# Side-chain preferences of a minibinder against an RCK domain protein

The target is an RCK N-terminal domain-containing protein from Paenibacillus, with the sequence: MEDDVILVIAPNEDGRKFVNQLIYNKKSFAVLTNSRTEELDYLEMGAKHVVRIDTYMTKKWIVPHVAVGRIYIFESSLNLSCRYLQICRPWTTREIYIITRYSSPRGVYRGMGADHVIYTKNGDVGFLLEK

The starting design is a helical minibinder of 93 residues: GERELLEAYRRMFQNVYRDLLEMKRRENLEMIKDNLIVLRVIVRAGREERAGFLPGSPDKRELKALLDRYERIVEREERAYRREVRAERRRRQ

Backbone model:
């Protein structure tokens, strides 16, 4: 019985497609963002839980009230993705995925605590939801 | 190839170091620490990546020079960070 919540960082179109798939498949999930524009966009799209944070905050003060499950970080830049990893790594014991279209070295993300780095050319990672 | 990996490392270092300098300007000690951790991870990953480059290639030499340069920068900035942390503690006492 799965009662944890999938967490998605989706600052790009690939992430948007993945969130659409979560909605369509009626998965329990939340979107984490640092942008008011993204927050409003995902709420309008139908995501029920969108949390906005300031990724420059020095405190890791957010302790989620729900059990956080798998985390999917769609890469927009290395620096921001690493920042999200630093914030989110202690929130879950489950797998954290980095989804990227770039040639970012796997060793950097793994060294920051990611369990998997998925390189995609077309952005479609719906297969990850079959787990 | 090797050249693309080298340029990826250049870009990663440049971007994280720029953020480090901004966090120093903002006097944000926790973010300074976080960026220094990222730089150390990039150096470590880069040295492991370099081991797979063709012996004698110009890109292998260039990656070594890049990693050595940033490791020195990180060491300098870590010392500066430790001094600032000590100074902050004294101000709180």
């Amino acid at each position: 019985m799965e009662d944890d919540v999938i967490l998605v960082i989706a600052p790009n179109e690939d992430g948007r497609k993945f969130v659409n798939q979560l909605i369509y498949n009626k998965k329990s999930f939340a979107v984490l963002t640092n942008s008011r524009t993204e927050e409003l966009d995902y709420l309008e799209m139908g995501a029920k839980h969108v949390v906005r944070i300031d990724t420059y905050m020095t405190k890791k003060w957010i302790v989620p009230h729900v059990a956080v499950g798998r985390i999917y970080i769609f890469e927009s830049s290395l620096n921001l993705s690493c920042r999200y990893l630093q914030i989110c790594r202690p929130w879950t014991t489950r797998e954290i995925y980095i989804i990227t279209r770039y040639s970012s070295p796997r060793g950097v993300y793994r060294g920051m605590g990611a369990d998997h780095v998925i390189y995609t050319k077309n952005g479609d990672v719906g297969f990850l939801l079959e787990k | 190839g090797e050249r693309e990996l080298l340029e990826a490392y250049r870009r990663m270092f440049q971007n994280v170091y720029r953020d480090l300098l901004e966090m120093k300007r903002r006097e944000n000690l926790e973010m300074i620490k976080d960026n220094l951790i990222v730089l150390r991870v990039i150096v470590r990953a880069g040295r492991e990546e370099r081991a797979g480059f063709l012996p004698g290639s110009p890109d292998k030499r260039e990656l070594k020079a890049l990693l050595d340069r940033y490791e020195r920068i990180v060491e300098r900035e870590e010392r500066a960070y430790r001094r600032e942390v000590r100074a902050e503690r004294r101000r709180r006492q």

The site combines two helical patches of the target, one bearing Leu78, Asn79, Cys82, Arg83 and Gln86, the other Gly107, Val108, Gly111 and Met112. Target loops at Thr55–Thr58 and Ser103–Pro105 complete the surface, which the binder meets mainly with its first two helices.

All structures and outcomes here are computed, and none comes from an experiment. Every swap is in the binder, and each mutant is made from and compared with the working design, the best found up to that point.

## Helix 2 and the facing side of helix 1

The first mutant has phenylalanine in place of Asp34 and isoleucine in place of Val38. Asp34 forms a salt bridge with target Arg83 and a backbone hydrogen bond to target Gln86, while Val38 rests against target Met112. Predicted affinity is higher, and this becomes the working design. Phe34 lies against the target's Cys82, Arg83 and Gln86, and Ile38 reaches Cys82 as well as Met112. Added nonpolar contact probably outweighs the lost salt bridge, though neither swap can be credited alone.

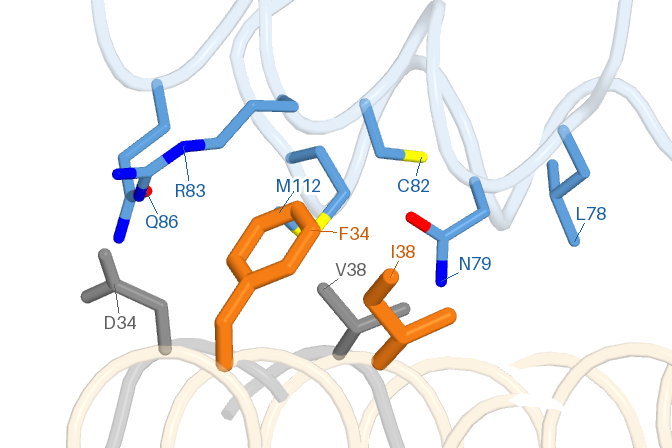
Phenylalanine in place of Asp34 and isoleucine in place of Val38, with old side chains gray, new ones orange, and target residues including Cys82, Arg83 and Met112 blue. Here and below, any dashes link polar atoms that lie close in one sampled model; the text goes by what most predictions agree on, which may be fewer bonds.

Next come glutamine in place of Glu30, which contacts target Thr58, and isoleucine in place of Asn35, which grazes target Asn79. The predicted loss is large. No reliable complex emerges, so contacts cannot show whether the missing charge or the new branched side chain is responsible.

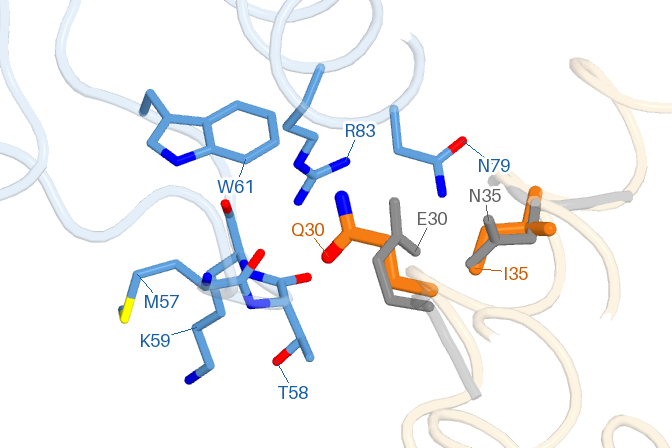
Glutamine in place of Glu30 and isoleucine in place of Asn35, near target Thr58, Asn79 and Arg83.

Phenylalanine goes in place of both Ala8, at the fringe of target Pro105, and Ile42, which sits against target Val108. This mutant scores far below the working design and cannot be placed with confidence. One or both rings may be too bulky for the space between the proteins.

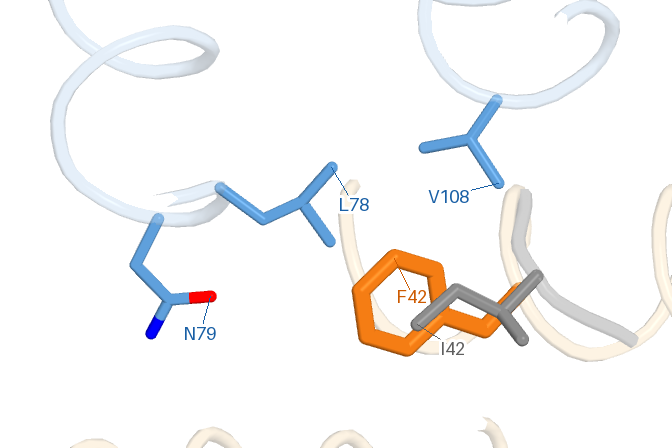
Phenylalanine in place of Ile42, with target Leu78, Asn79 and Val108.

Tyrosine in place of Asp19, now only lightly touching target Asn79, accompanies glutamate in place of Phe34, which covers target Cys82, Arg83 and Gln86. Predicted affinity is lower. Tyr19 finds target Tyr56, and Glu34 hydrogen-bonds to Gln86 but leaves Cys82 and Arg83; binder Ile37 also loses target Met112. The new contacts seem not to repay the lost packing.

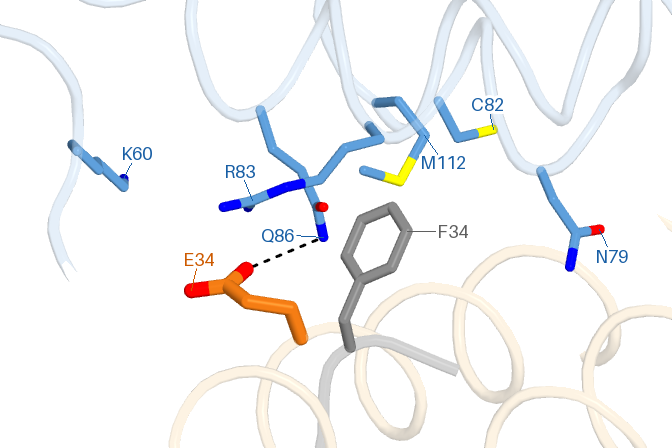
Glutamate in place of Phe34, among target Cys82, Arg83 and Gln86.

Another mutant carries serine in place of Asn28, a loop residue skimming target Tyr56 and Thr58, and leucine in place of Val41, which meets target Val108, Gly111 and Met112. It scores about level and is not kept. Leu41 retains the same partners while other contacts come and go, suggesting room for a slightly larger aliphatic side chain.

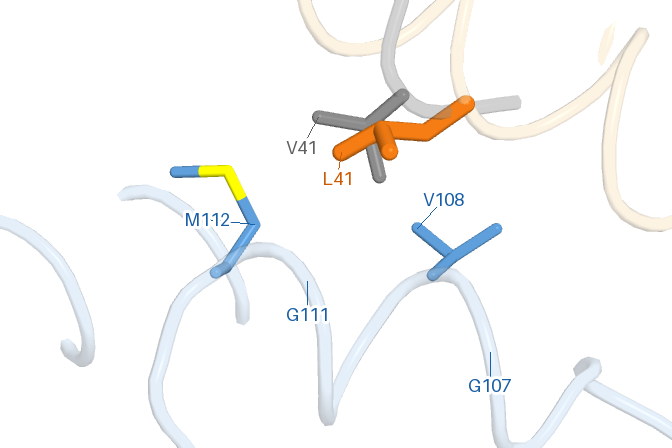
Leucine in place of Val41, beside target Val108, Gly111 and Met112.

Tryptophan in place of Met12 is paired with serine in place of Glu30. The methionine nestles among target Leu78, Pro105 and Val108, and the glutamate touches target Thr58. A large predicted loss follows. Ser30 keeps its partner, but Trp12 trades Val108 for target Ser103 and Ser104, and binder Val41 loses target Gly111 and Met112. The broad indole may wedge part of helix 2 away.

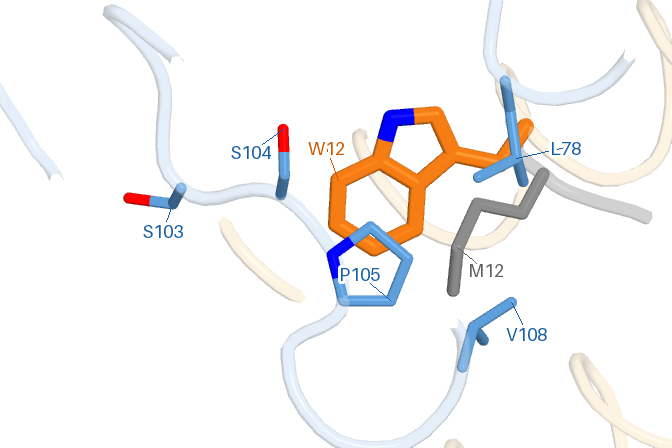
Tryptophan in place of Met12, with target Leu78, Ser103, Ser104, Pro105 and Val108.

Aspartate in place of Asn35, which brushes target Asn79, comes with glutamate in place of Ala80, a helix 3 residue without a lasting target contact. Predicted affinity is essentially unchanged, and the working design stays. Asp35 remains marginal and Glu80 finds no partner, which probably explains why the added charges matter little.

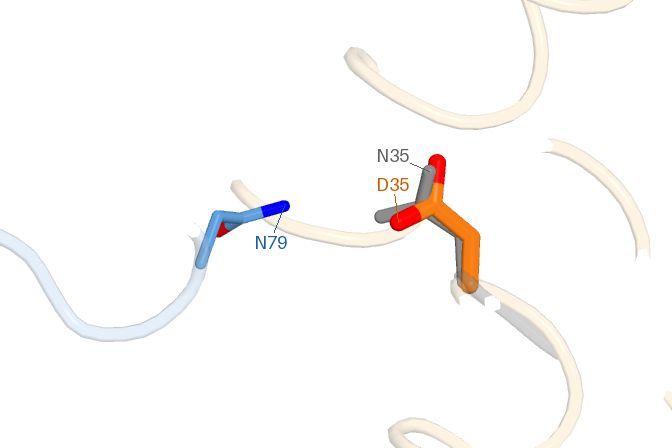
Aspartate in place of Asn35, next to target Asn79.

The following mutant has threonine in place of Glu30, beside target Thr58, and glutamine in place of Ile38, which lies on target Cys82 and Met112. Predicted affinity is much lower, with no dependable binding arrangement. A polar amide plausibly suits these sulfur-containing side chains poorly, although the swap at position 30 may also contribute.

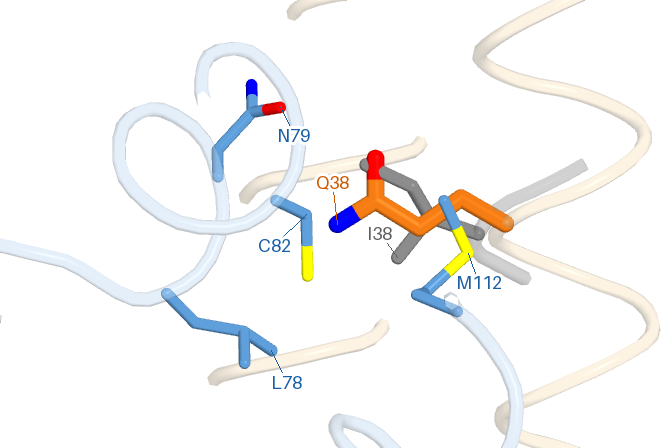
Glutamine in place of Ile38, facing target Leu78, Asn79, Cys82 and Met112.

Histidine in place of Asp19, at the edge of target Asn79, is combined with glycine in place of Ala45, which fits against target Gly107 and Val108. The result is a steep predicted loss and an uncertain complex. Glycine removes a contacting methyl group and tends to loosen helices, a possible cause that cannot be separated from the histidine.

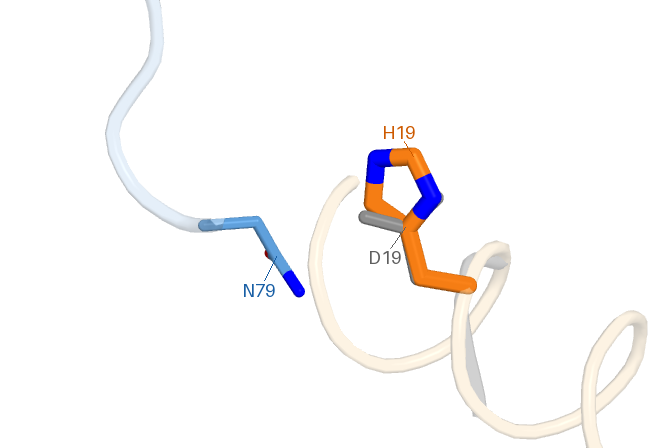
Histidine in place of Asp19, near target Asn79.

## The surface around target Cys82 and its flanks

Alanine in place of Phe34 and phenylalanine in place of Ile38 together move the aromatic ring one helical turn. Phe34 contacts target Cys82, Arg83 and Gln86, and Ile38 contacts target Cys82 and Met112. The mutant scores above the working design and replaces it. Ala34 makes only a backbone hydrogen bond to Gln86, whereas Phe38 spans target Asn79, Cys82 and Met112. On helix 1, Tyr9, Asn15 and Asp19 gain target Val108, Asn79 and Tyr56, respectively, although binder Ile37 and Ile42 lose contacts. A ring at position 38 may seat the two helices better as a pair.

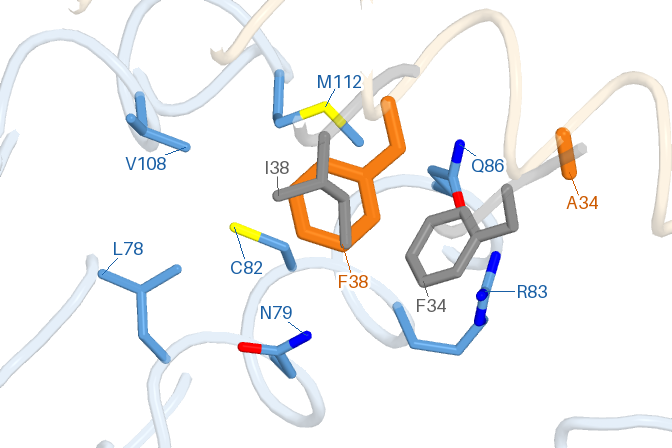
Phenylalanine in place of Ile38 and alanine in place of Phe34, with target Asn79, Cys82, Gln86 and Met112.

Asparagine then goes in place of Ala34, with its backbone bond to target Gln86, and tyrosine in place of Ala45, which abuts target Gly107 and Val108. Predicted affinity falls sharply, and the binder has no trustworthy placement. An alanine facing a glycine implies closely approaching backbones, probably with no room for tyrosine, though the asparagine may share the blame.

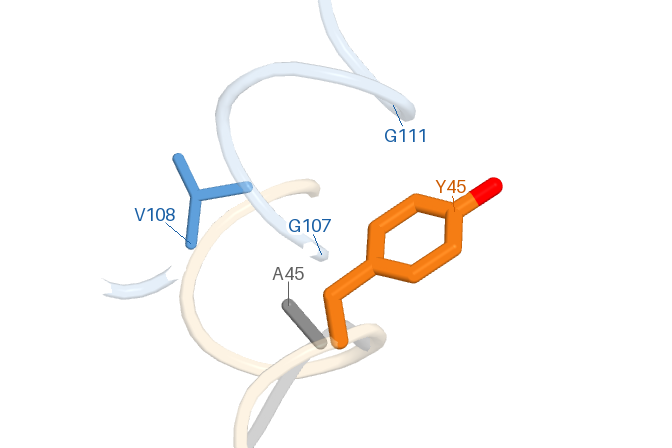
Tyrosine in place of Ala45, opposite target Gly107, Val108 and Gly111.

On helix 1, histidine in place of Leu5, which skims target Ser103, joins phenylalanine in place of Met12, which touches target Leu78, Pro105 and Val108. This pair scores far below the working design. His5 has no stable partner, Phe12 keeps only Leu78, and binder Tyr9 and Asn15 lose contacts, although Asp19 gains a salt bridge to target Arg83. As with tryptophan, a rigid ring seems unable to follow the surface that methionine fits.

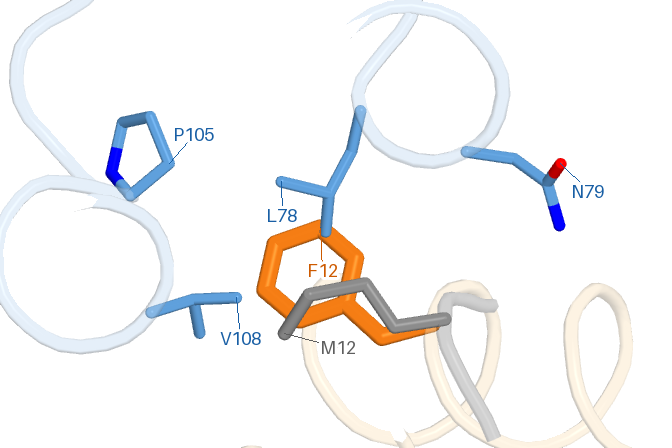
Phenylalanine in place of Met12, among target Leu78, Asn79, Pro105 and Val108.

Tyrosine in place of Asn15 and leucine in place of Val16 both lie near target Asn79, which the asparagine contacts and the valine only grazes. The predicted loss is large. Tyr15 still meets Asn79 and Leu16 has no steady partner; farther off, binder Met31 loses target Tyr56, and Ile42 takes over target Val108 from Val41. The extra bulk may shift the binder, but local contacts explain little.

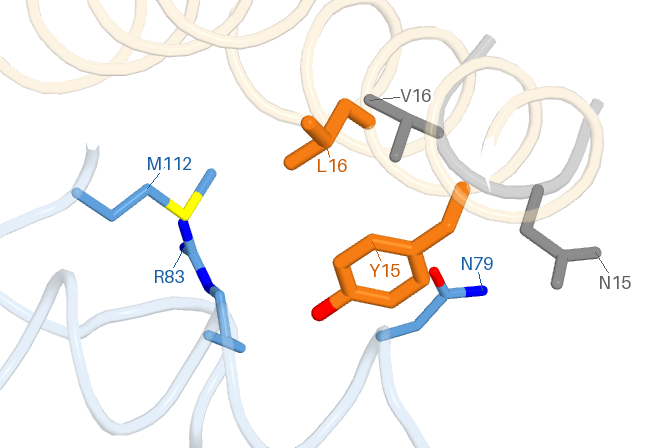
Tyrosine in place of Asn15 and leucine in place of Val16, with target Asn79, Arg83 and Met112.

## The target's Tyr56 loop and the opposite rim

Aspartate in place of Met31 is tried with phenylalanine in place of Val41. Met31 lies among target Tyr56, Thr58, Trp61 and Arg83, and Val41 against target Val108, Gly111 and Met112. Predicted affinity is far lower, and the complex is unresolved. Either burying a carboxylate beside aromatic residues or crowding a ring against Gly111 could account for this.

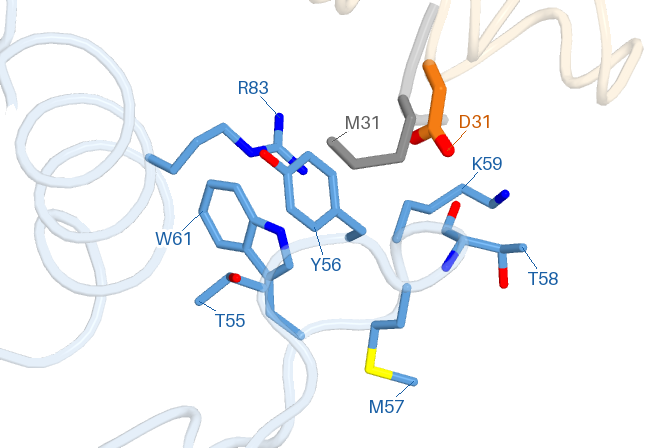
Aspartate in place of Met31, near target Tyr56, Thr58, Trp61 and Arg83.

Leucine in place of Met23, which leans on target Tyr56, comes with phenylalanine in place of Glu49, which just reaches target Pro105. The mutant scores far below the working design. With no convincing bound structure, the cause remains open; leucine may lack methionine's reach, or the rim may accommodate a ring poorly.

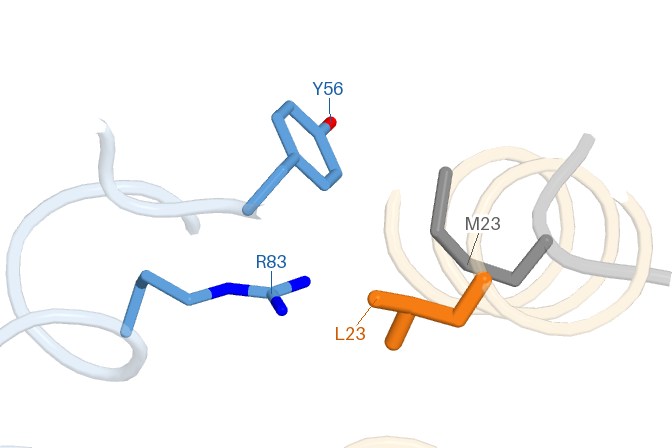
Leucine in place of Met23, beside target Tyr56 and Arg83.

## Along the target helix from Leu78 to Gln86

Glutamate in place of Asn15, which contacts target Asn79, accompanies arginine in place of Phe38, which covers target Asn79, Cys82 and Met112. A heavy predicted loss results. Glu15 keeps its contact. Arg38 retains Met112 and hydrogen-bonds to target Gln86, but leaves Cys82 and brings its positive charge close to target Arg83. That arginine loses a hydrogen bond from binder Asn35 while gaining a salt bridge with Asp19. Repulsion and lost aromatic packing probably outweigh the new polar bonds.

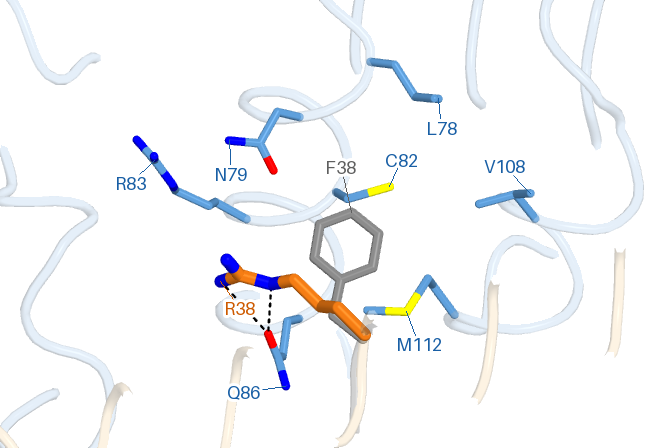
Arginine in place of Phe38, with target Cys82, Arg83, Gln86 and Met112.

Arginine in place of Phe38 is also combined with serine in place of Asn15, disturbing the same contacts with target Asn79, Cys82 and Met112. Predicted affinity is again much lower, this time without a reliable structure. The shared arginine is the likelier cause, although position 15 changes in both mutants.

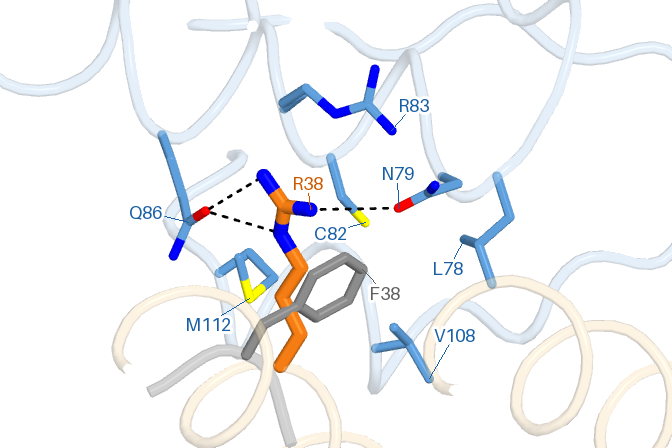
Arginine in place of Phe38, facing target Leu78, Asn79, Cys82 and Arg83.

Serine in place of Ala8, which now rests on target Pro105, is paired with phenylalanine in place of Ala34, whose contact is the backbone bond to target Gln86. The predicted gain is large, and both swaps are kept. Ser8 only brushes the target's Ser103–Pro105 loop, while Phe34 covers target Cys82, Arg83, Gln86 and Met112. Binder Phe38 extends to target Leu78, Glu30 forms a salt bridge with target Arg83, and Asp19 moves its hydrogen bond from target Tyr56 to Asn79; binder Tyr9 and Asn15 give up their recent gains. The neighbouring rings probably form a continuous nonpolar patch, though the serine's share is not isolated.

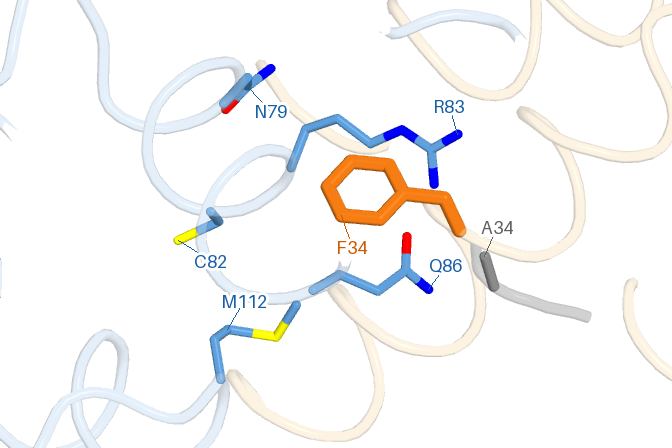
Phenylalanine in place of Ala34, among target Asn79, Cys82, Arg83, Gln86 and Met112.

## The interface as a whole

That mutant is the best overall, with a confidently modelled interface and a predicted affinity far above that of the start. It carries serine in place of Ala8 and phenylalanine in place of both Asp34 and Val38: GERELLESYRRMFQNVYRDLLEMKRRENLEMIKFNLIFLRVIVRAGREERAGFLPGSPDKRELKALLDRYERIVEREERAYRREVRAERRRRQ

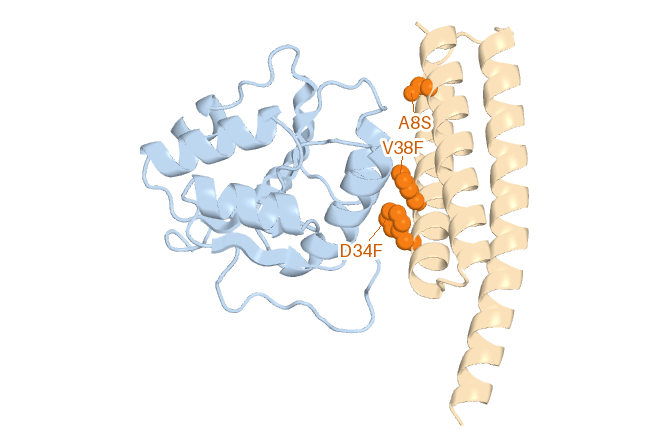
The final complex, with the target pale blue, the binder pale orange, and side chains that differ from the start as orange spheres.

The predictions favor a binder with phenylalanines at positions 34 and 38, covering target Cys82 and Met112. Flexible methionines flank this centre, with binder Met12 against target Leu78, Pro105 and Val108, and Met31 against target Tyr56 and Arg83. Facing the target's Gly107–Met112 helix, modest aliphatic side chains are preferred: valine or leucine at binder position 41, isoleucine at 42 and alanine at 45. Acidic residues suit the edge, where Asp19 bonds to target Asn79 and Glu30 pairs with target Arg83.

The predictions disfavor glutamine or arginine at binder position 38, acidic residues at 31 or 34, replacement of Glu30, and aromatic rings at 12, 41, 42 or 45. Because the swaps come in pairs, each preference is an inference, best supported where different mutants agree, as at positions 12, 34 and 38.